Designing a minibinder against a YHS domain-containing protein

The target, a YHS domain-containing protein from Burkholderiaceae: MARNQRDTPPLKDGEYWATCKERSPMAAILNGHGAVFPQSRMTVRDGWAYFMRDGKEVWRCNARYAAFNFTIQDA

The starting binder, 70 residues long: RERLRELAKNANIVKKSELVELFAEEGIEIKSDKDFIRQLAKRVSDYEEEEGVVIVFKPSGSTVLIILND

Co-folded model of the target and the binder:
Amino acid sequence: MARNQRDTPPLKDGEYWATCKERSPMAAILNGHGAVFPQSRMTVRDGWAYFMRDGKEVWRCNARYAAFNFTIQDA
Amino acid sequence: RERLRELAKNANIVKKSELVELFAEEGIEIKSDKDFIRQLAKRVSDYEEEEGVVIVFKPSGSTVLIILND
């Protein structure tokens, strides 16, 4: 296993763009990130990441998981 | 049954037909259920076949994928 998620800095509450690191829809789906692929808005609140598309929550996970597993940019 | 309901609370759910289409886009024709499992097994760390579904496990995470036979 490459990096420990525990060592990833916590994301502050706020609004972000989250981009999948997978390069194809197949890879994203098989890693469990298909709902986010290729990217979505992401709201971080109280340790949770809510992934939003077209005004709807399409996925959620722990904010530390999101910081480790997605490419994050400030919105 | 109860296990599937618990897994589904945090799982991504996808139709088998959607994956077959994605395989086709990559130039891989799925001709049978056996062929589907063969191609899936090459790409995932672990899976489990259950009544009407295939469950895919990630090696390092709690996230699972449930593939519905449609």

The site centres on a helical stretch of the target, where P25, M26, I29 and L30 offer nonpolar side chains. Next to them lies a more polar patch formed by the target's N31, loop residue G32, W59 and Y65. The starting binder covers the first region mostly with hydrophobic residues and reaches the second through its N12 and K58.

All structures and outcomes here are in silico predictions, reflecting how a model rates the interface rather than any measurement. Each variant is built on, and compared with, the best design so far, called the working design.

1. What happens with L19->F/L65->F? The variant underperforms in silico. The binder's L19, in helix 2, packs against target I29, and its L65, in strand 4, against I29 and L30. With both replaced, the model finds no reliable binding arrangement. Two rings may crowd I29, though neither can be blamed alone.

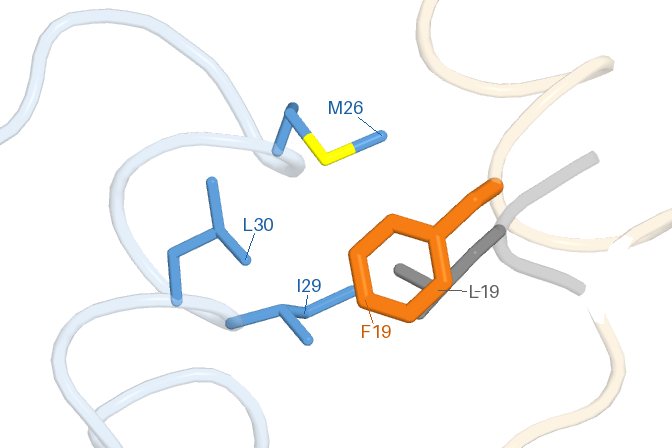
L19->F beside target M26, I29 and L30, with the old side chain gray, the new one orange and the target's residues blue. Throughout, dashed lines are the polar contacts of just the one model drawn; the text follows the consensus of the predictions, so the two can differ.

2. How does V44->F/T63->S fare? It falls behind the working design in silico. The binder's loop residue V44 rests on target L30, while its T63, in strand 4, only grazes target Y65. The new complex is too uncertain to read. Phenylalanine may be too large for valine's place, but the loss of threonine's methyl group could also matter.

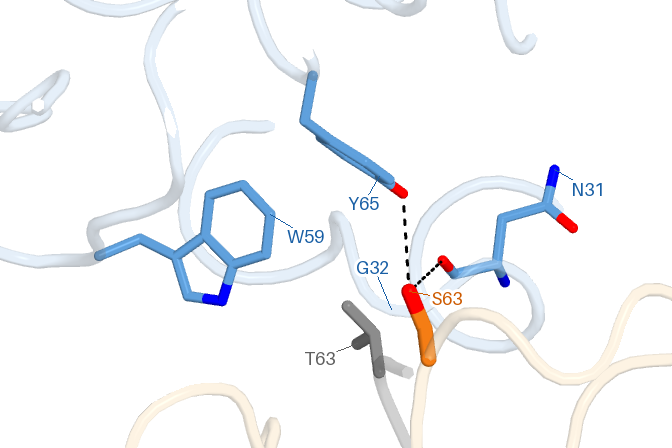
T63->S with target N31, G32, W59 and Y65.

3. Does S60->M make a difference? In silico, it performs about level with the working design and is not kept. The binder's loop serine just brushes target M1, and methionine finds no lasting partner. The binder also docks differently, so this says little about the position in its original setting.

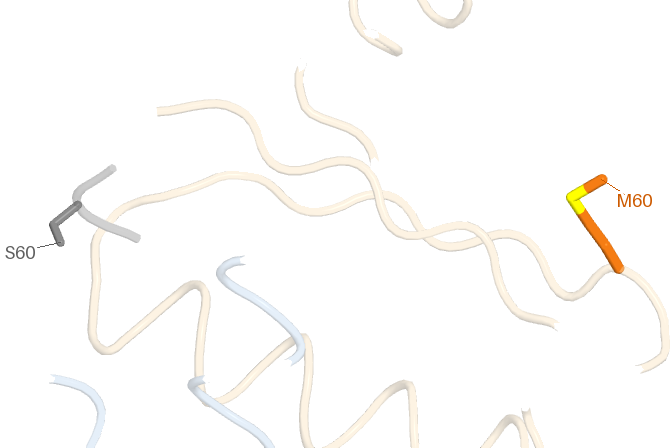
S60->M, with the old binder laid onto the new pose and no target residue close enough to draw.

4. What comes of K58->L? This replacement underperforms in silico. From strand 3, the binder's lysine lies against target N31 and hydrogen-bonds to that residue's backbone and to target Y65. The leucine variant has no dependable pose. A branched, greasy side chain may fit poorly in this polar spot.

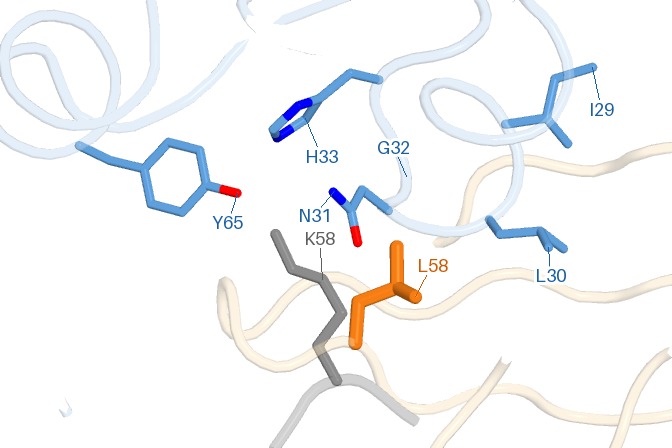
K58->L laid onto the earlier design's pose, near target N31, G32, H33 and Y65.

5. And N12->M? The working design outperforms it in silico. The binder's N12, in strand 1, sits against target G32 and hydrogen-bonds to the G32 backbone and to target W59. With methionine, the binder's placement becomes uncertain. A short amide probably suits these partners better than a longer, nonpolar chain.

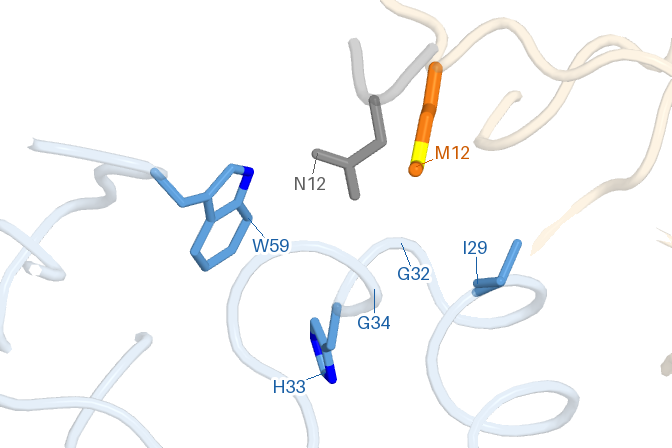
N12->M with target I29, G32, H33 and W59.

6. Where does V14->A/F23->G lead? To a variant that underperforms in silico. The binder's V14, in strand 1, contacts target I29, and its F23, in helix 2, covers target M26. No trustworthy pose remains. Both replacements remove nonpolar surface, and glycine tends to loosen helices, so either could be responsible.

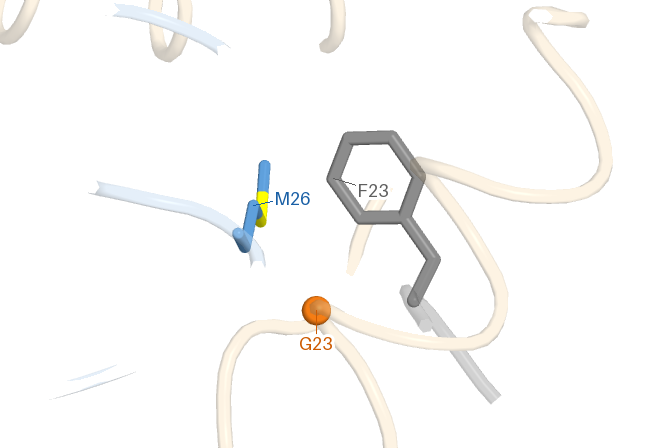
F23->G next to target M26.

7. What is the effect of E26->R/L65->M? The pair underperforms in silico. The binder's E26, in helix 2, lightly touches target S24 and M26, while its L65 leans on target I29 and L30. The model cannot place the variant with confidence, and the charge reversal cannot be separated from the move to a more flexible hydrophobe.

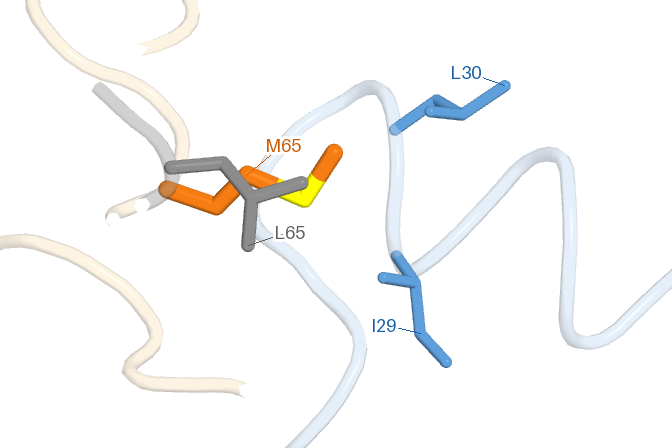
L65->M beside target I29 and L30.

8. How does the binder take L22->F? It underperforms in silico. Its L22, in helix 2, nestles against target P25 and M26, whereas the phenylalanine variant has no convincing docked position. The ring keeps the nonpolar character, which suggests that size or shape matters here too.

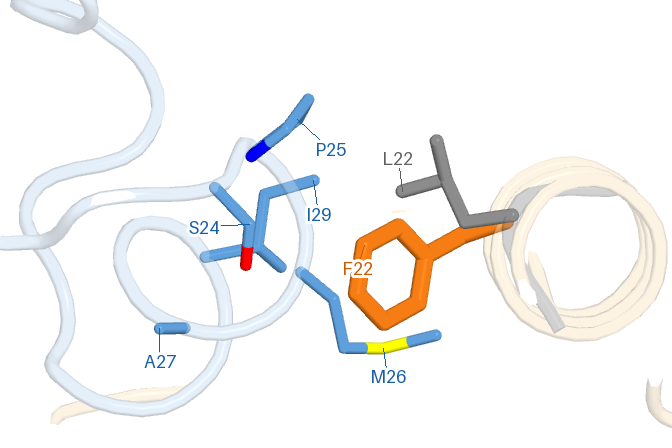
L22->F laid onto the earlier design's pose, near target P25, M26 and I29.

9. What does I67->L do? It outperforms the working design in silico and takes its place. Neither side chain at this strand 4 position keeps contact with the target, but other contacts shift. The binder's N12 now also packs against target W59, and its R43 against target M26. Its K58 gains a hydrogen bond to target N31 and loses the one to Y65, while its L65 stops packing on target I29 and L30. A repacking within the binder may lie behind this, though the contacts do not establish the cause.

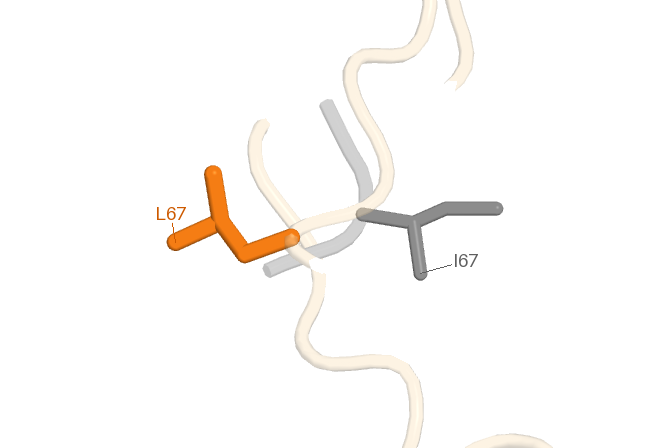
I67->L, with no target residue close enough to draw.

10. What follows from F23->M/S62->E? The variant underperforms by a wide margin in silico. The binder's F23 covers target M26, and its S62, in strand 4, hydrogen-bonds to the backbone of target N31. Afterwards the pose is unreliable. Methionine lacks the ring's flat face, and glutamate puts a longer, charged group where a small hydroxyl sat; either might be costly.

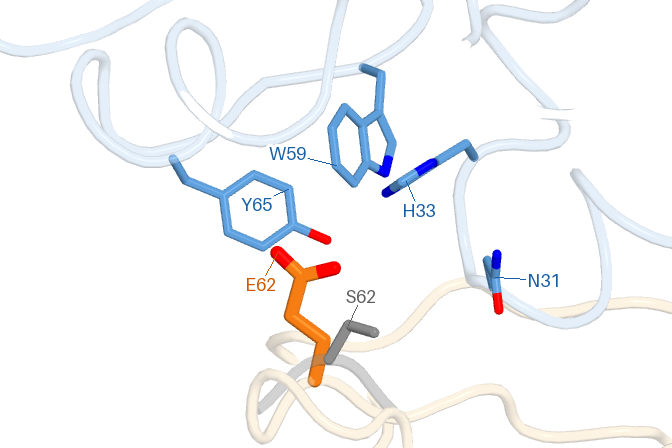
S62->E laid onto the earlier design's pose, near target N31, H33, W59 and Y65.

11. How about N12->Q/R43->Y? In silico, it falls far short of the working design. The binder's N12 packs against and hydrogen-bonds to target G32 and W59, while its R43, in helix 3, lies along target M26 and L30. The variant yields no credible pose. Glutamine's extra carbon may misplace the amide, or tyrosine may be too rigid to stand in for arginine's pliable stem.

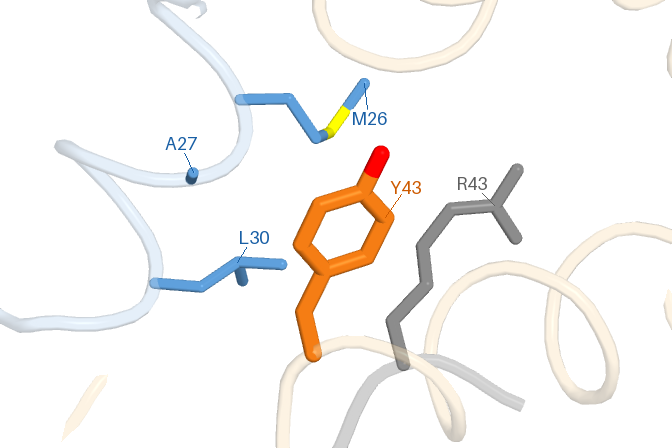
R43->Y with target M26, A27 and L30.

12. Does D33->T matter? It does, underperforming in silico. The binder's D33, in helix 3, has no persistent contact with the target, yet the threonine variant cannot be docked with confidence. The contacts leave this unexplained, although an effect on the binder's own helix is possible.

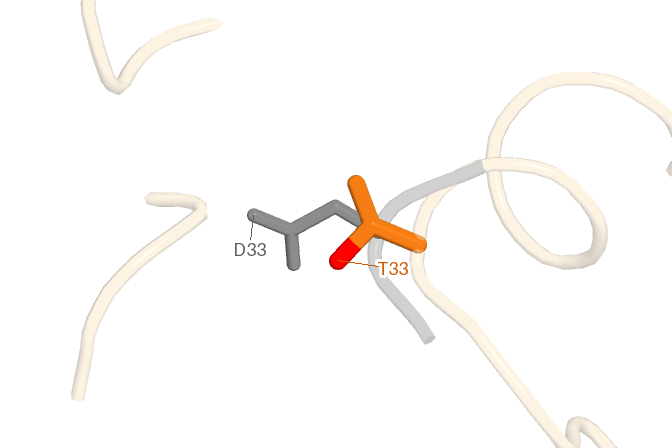
D33->T, with no target residue near enough to show.

13. What happens with K58->Y? It underperforms heavily in silico. In the working design, the binder's lysine both packs against and hydrogen-bonds to target N31. Tyrosine, like leucine earlier, leaves the pose in doubt. Since its hydroxyl can form hydrogen bonds, bulk close to the backbone seems the likelier shared problem.

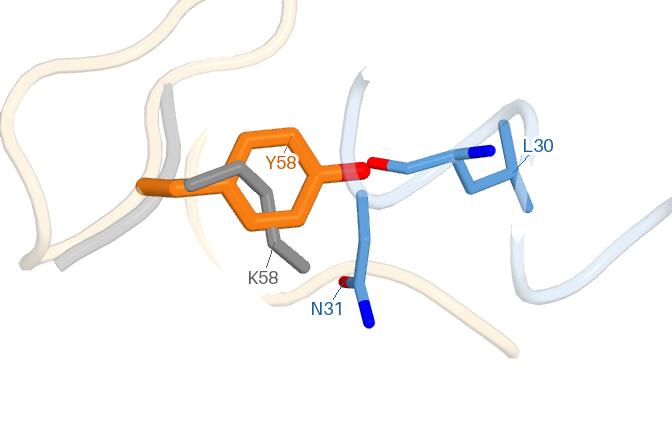
K58->Y laid onto the earlier design's pose, near target L30 and N31.

14. And L22->K? The working design far outperforms it in silico. The binder gives up the leucine that meets target P25 and M26, and no clear pose emerges with lysine. A charge is probably unwelcome against these nonpolar residues. Together with the phenylalanine result, this points to a medium-sized aliphatic side chain.

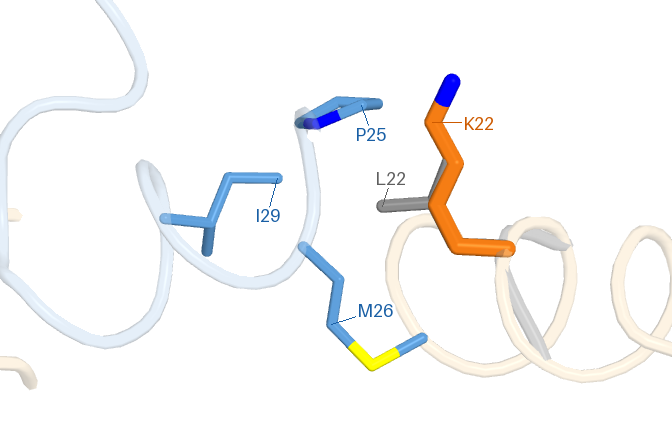
L22->K laid onto the earlier design's pose, near target P25, M26 and I29.

15. How does E26->Q/V64->A turn out? It underperforms sharply in silico. The binder's E26 only skims target M26, and its V64, in strand 4, skims target I29 through G32. The variant's placement is uncertain, and such light contacts explain little. Valine may help brace the strand, or glutamate's charge may count.

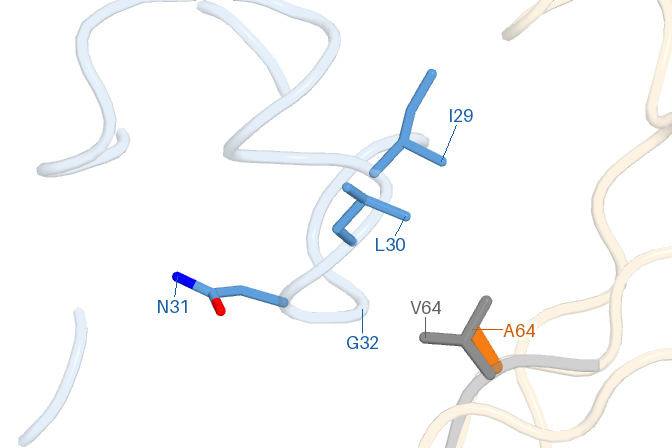
V64->A laid onto the earlier design's pose, near target I29, L30, N31 and G32.

16. What about E26->V/S62->Q? In silico, the variant lands far below the working design. The binder's E26 is at the fringe of target M26, its S62 bonds to the backbone of target N31, and the model cannot settle on a pose once they are replaced. Valine is a poor helix former, and glutamine may overfill serine's space. Neither position has been changed alone, so both readings stay open.

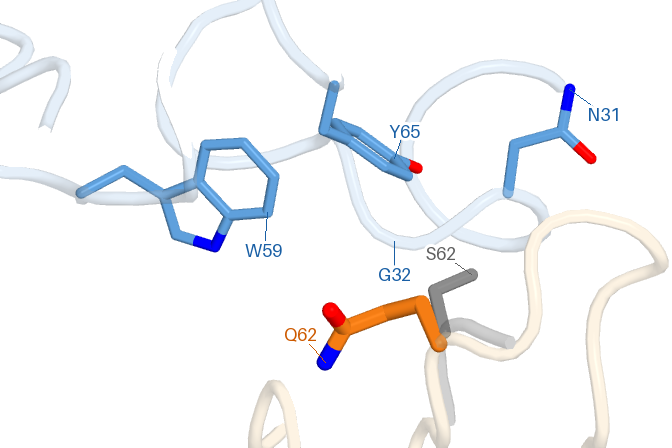
S62->Q laid onto the earlier design's pose, near target N31, G32, W59 and Y65.

17. What results from F57->Y/K58->A? The variant outperforms by a wide margin in silico and becomes the working design. The binder's position 57, in strand 3, has no stable target contact before or after. Its A58 still packs against target N31 but cannot make lysine's hydrogen bond. Instead, the binder's S60 forms several hydrogen bonds with N31, involving the backbones of both residues, while its S62 lets go of the N31 backbone. Alanine may make room for the S60 loop in a way leucine and tyrosine would not, but a contribution from Y57 cannot be excluded.

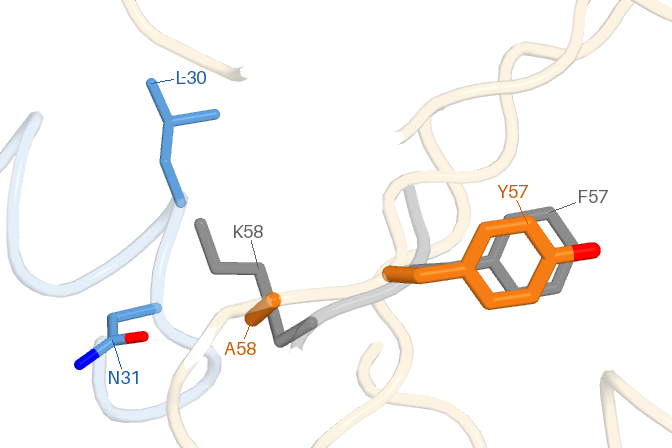
F57->Y/K58->A with target L30 and N31.

18. How does S62->G/V64->Q compare? It underperforms greatly in silico. The binder's S62 now hydrogen-bonds to target Y65, a contact that glycine loses. Its V64 only grazes target I29, L30 and G32, whereas glutamine gains a hydrogen bond to the L30 backbone. Meanwhile, the binder's N12 no longer packs against target G32 or W59. The new bond apparently does not offset these losses, which cannot be assigned to either replacement alone.

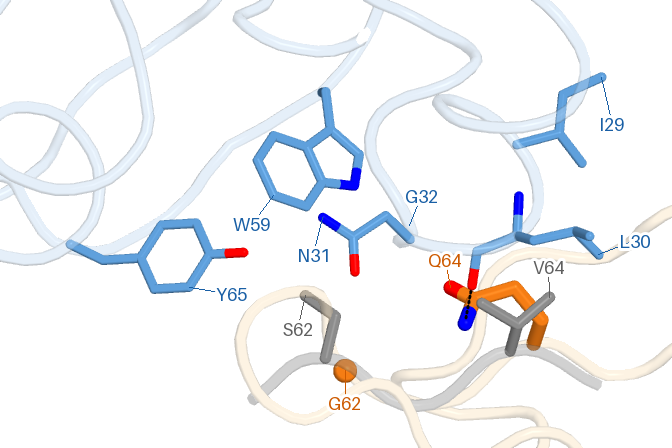
S62->G/V64->Q with target L30, N31, G32, W59 and Y65.

The best design is variant 17, which carries F57->Y/K58->A/I67->L. It far outperforms the starting binder in silico, and its interface is predicted with confidence.

Its sequence: RERLRELAKNANIVKKSELVELFAEEGIEIKSDKDFIRQLAKRVSDYEEEEGVVIVYAPSGSTVLILLND

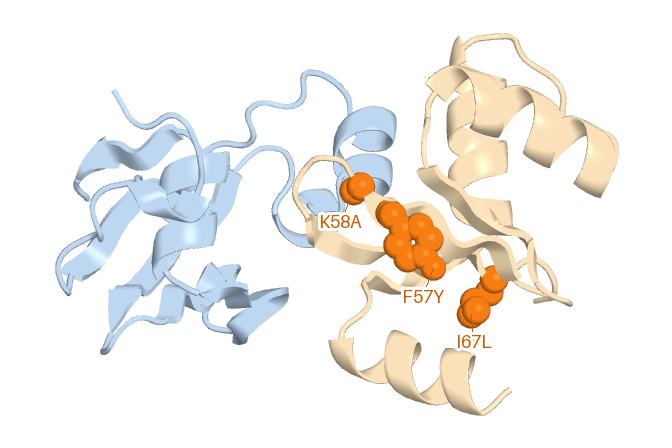
The final complex, with the target pale blue, the binder pale orange and the side chains that differ from the start as orange spheres.

What does this target want from a binder? Over its nonpolar stretch, the predictions favor closely fitted hydrophobic side chains. The binder's V14 and L19 meet target I29, its L22 meets P25 and M26, and its F23 covers M26. Its L40 and V44, together with R43, surround target L30. The evidence is most direct at binder position 22, where leucine is preferred to both a ring and a charge. The other positions were changed only in pairs or, for L40, not at all.

At the polar patch, the predictions favor short side chains. The binder's N12 serves target G32 and W59, its S60 hydrogen-bonds to target N31 and Y65, and its S62 also bonds to Y65. Alanine at binder position 58 lies against N31, in a design that also has Y57 and L67 away from the interface.

The predictions argue against leucine or tyrosine at binder position 58, methionine at 12 and threonine at 33. More tentatively, because the replacements came in pairs, they discourage adding rings around target I29 and L30, trimming the binder's V14 and F23, or replacing its E26, S62 and V64.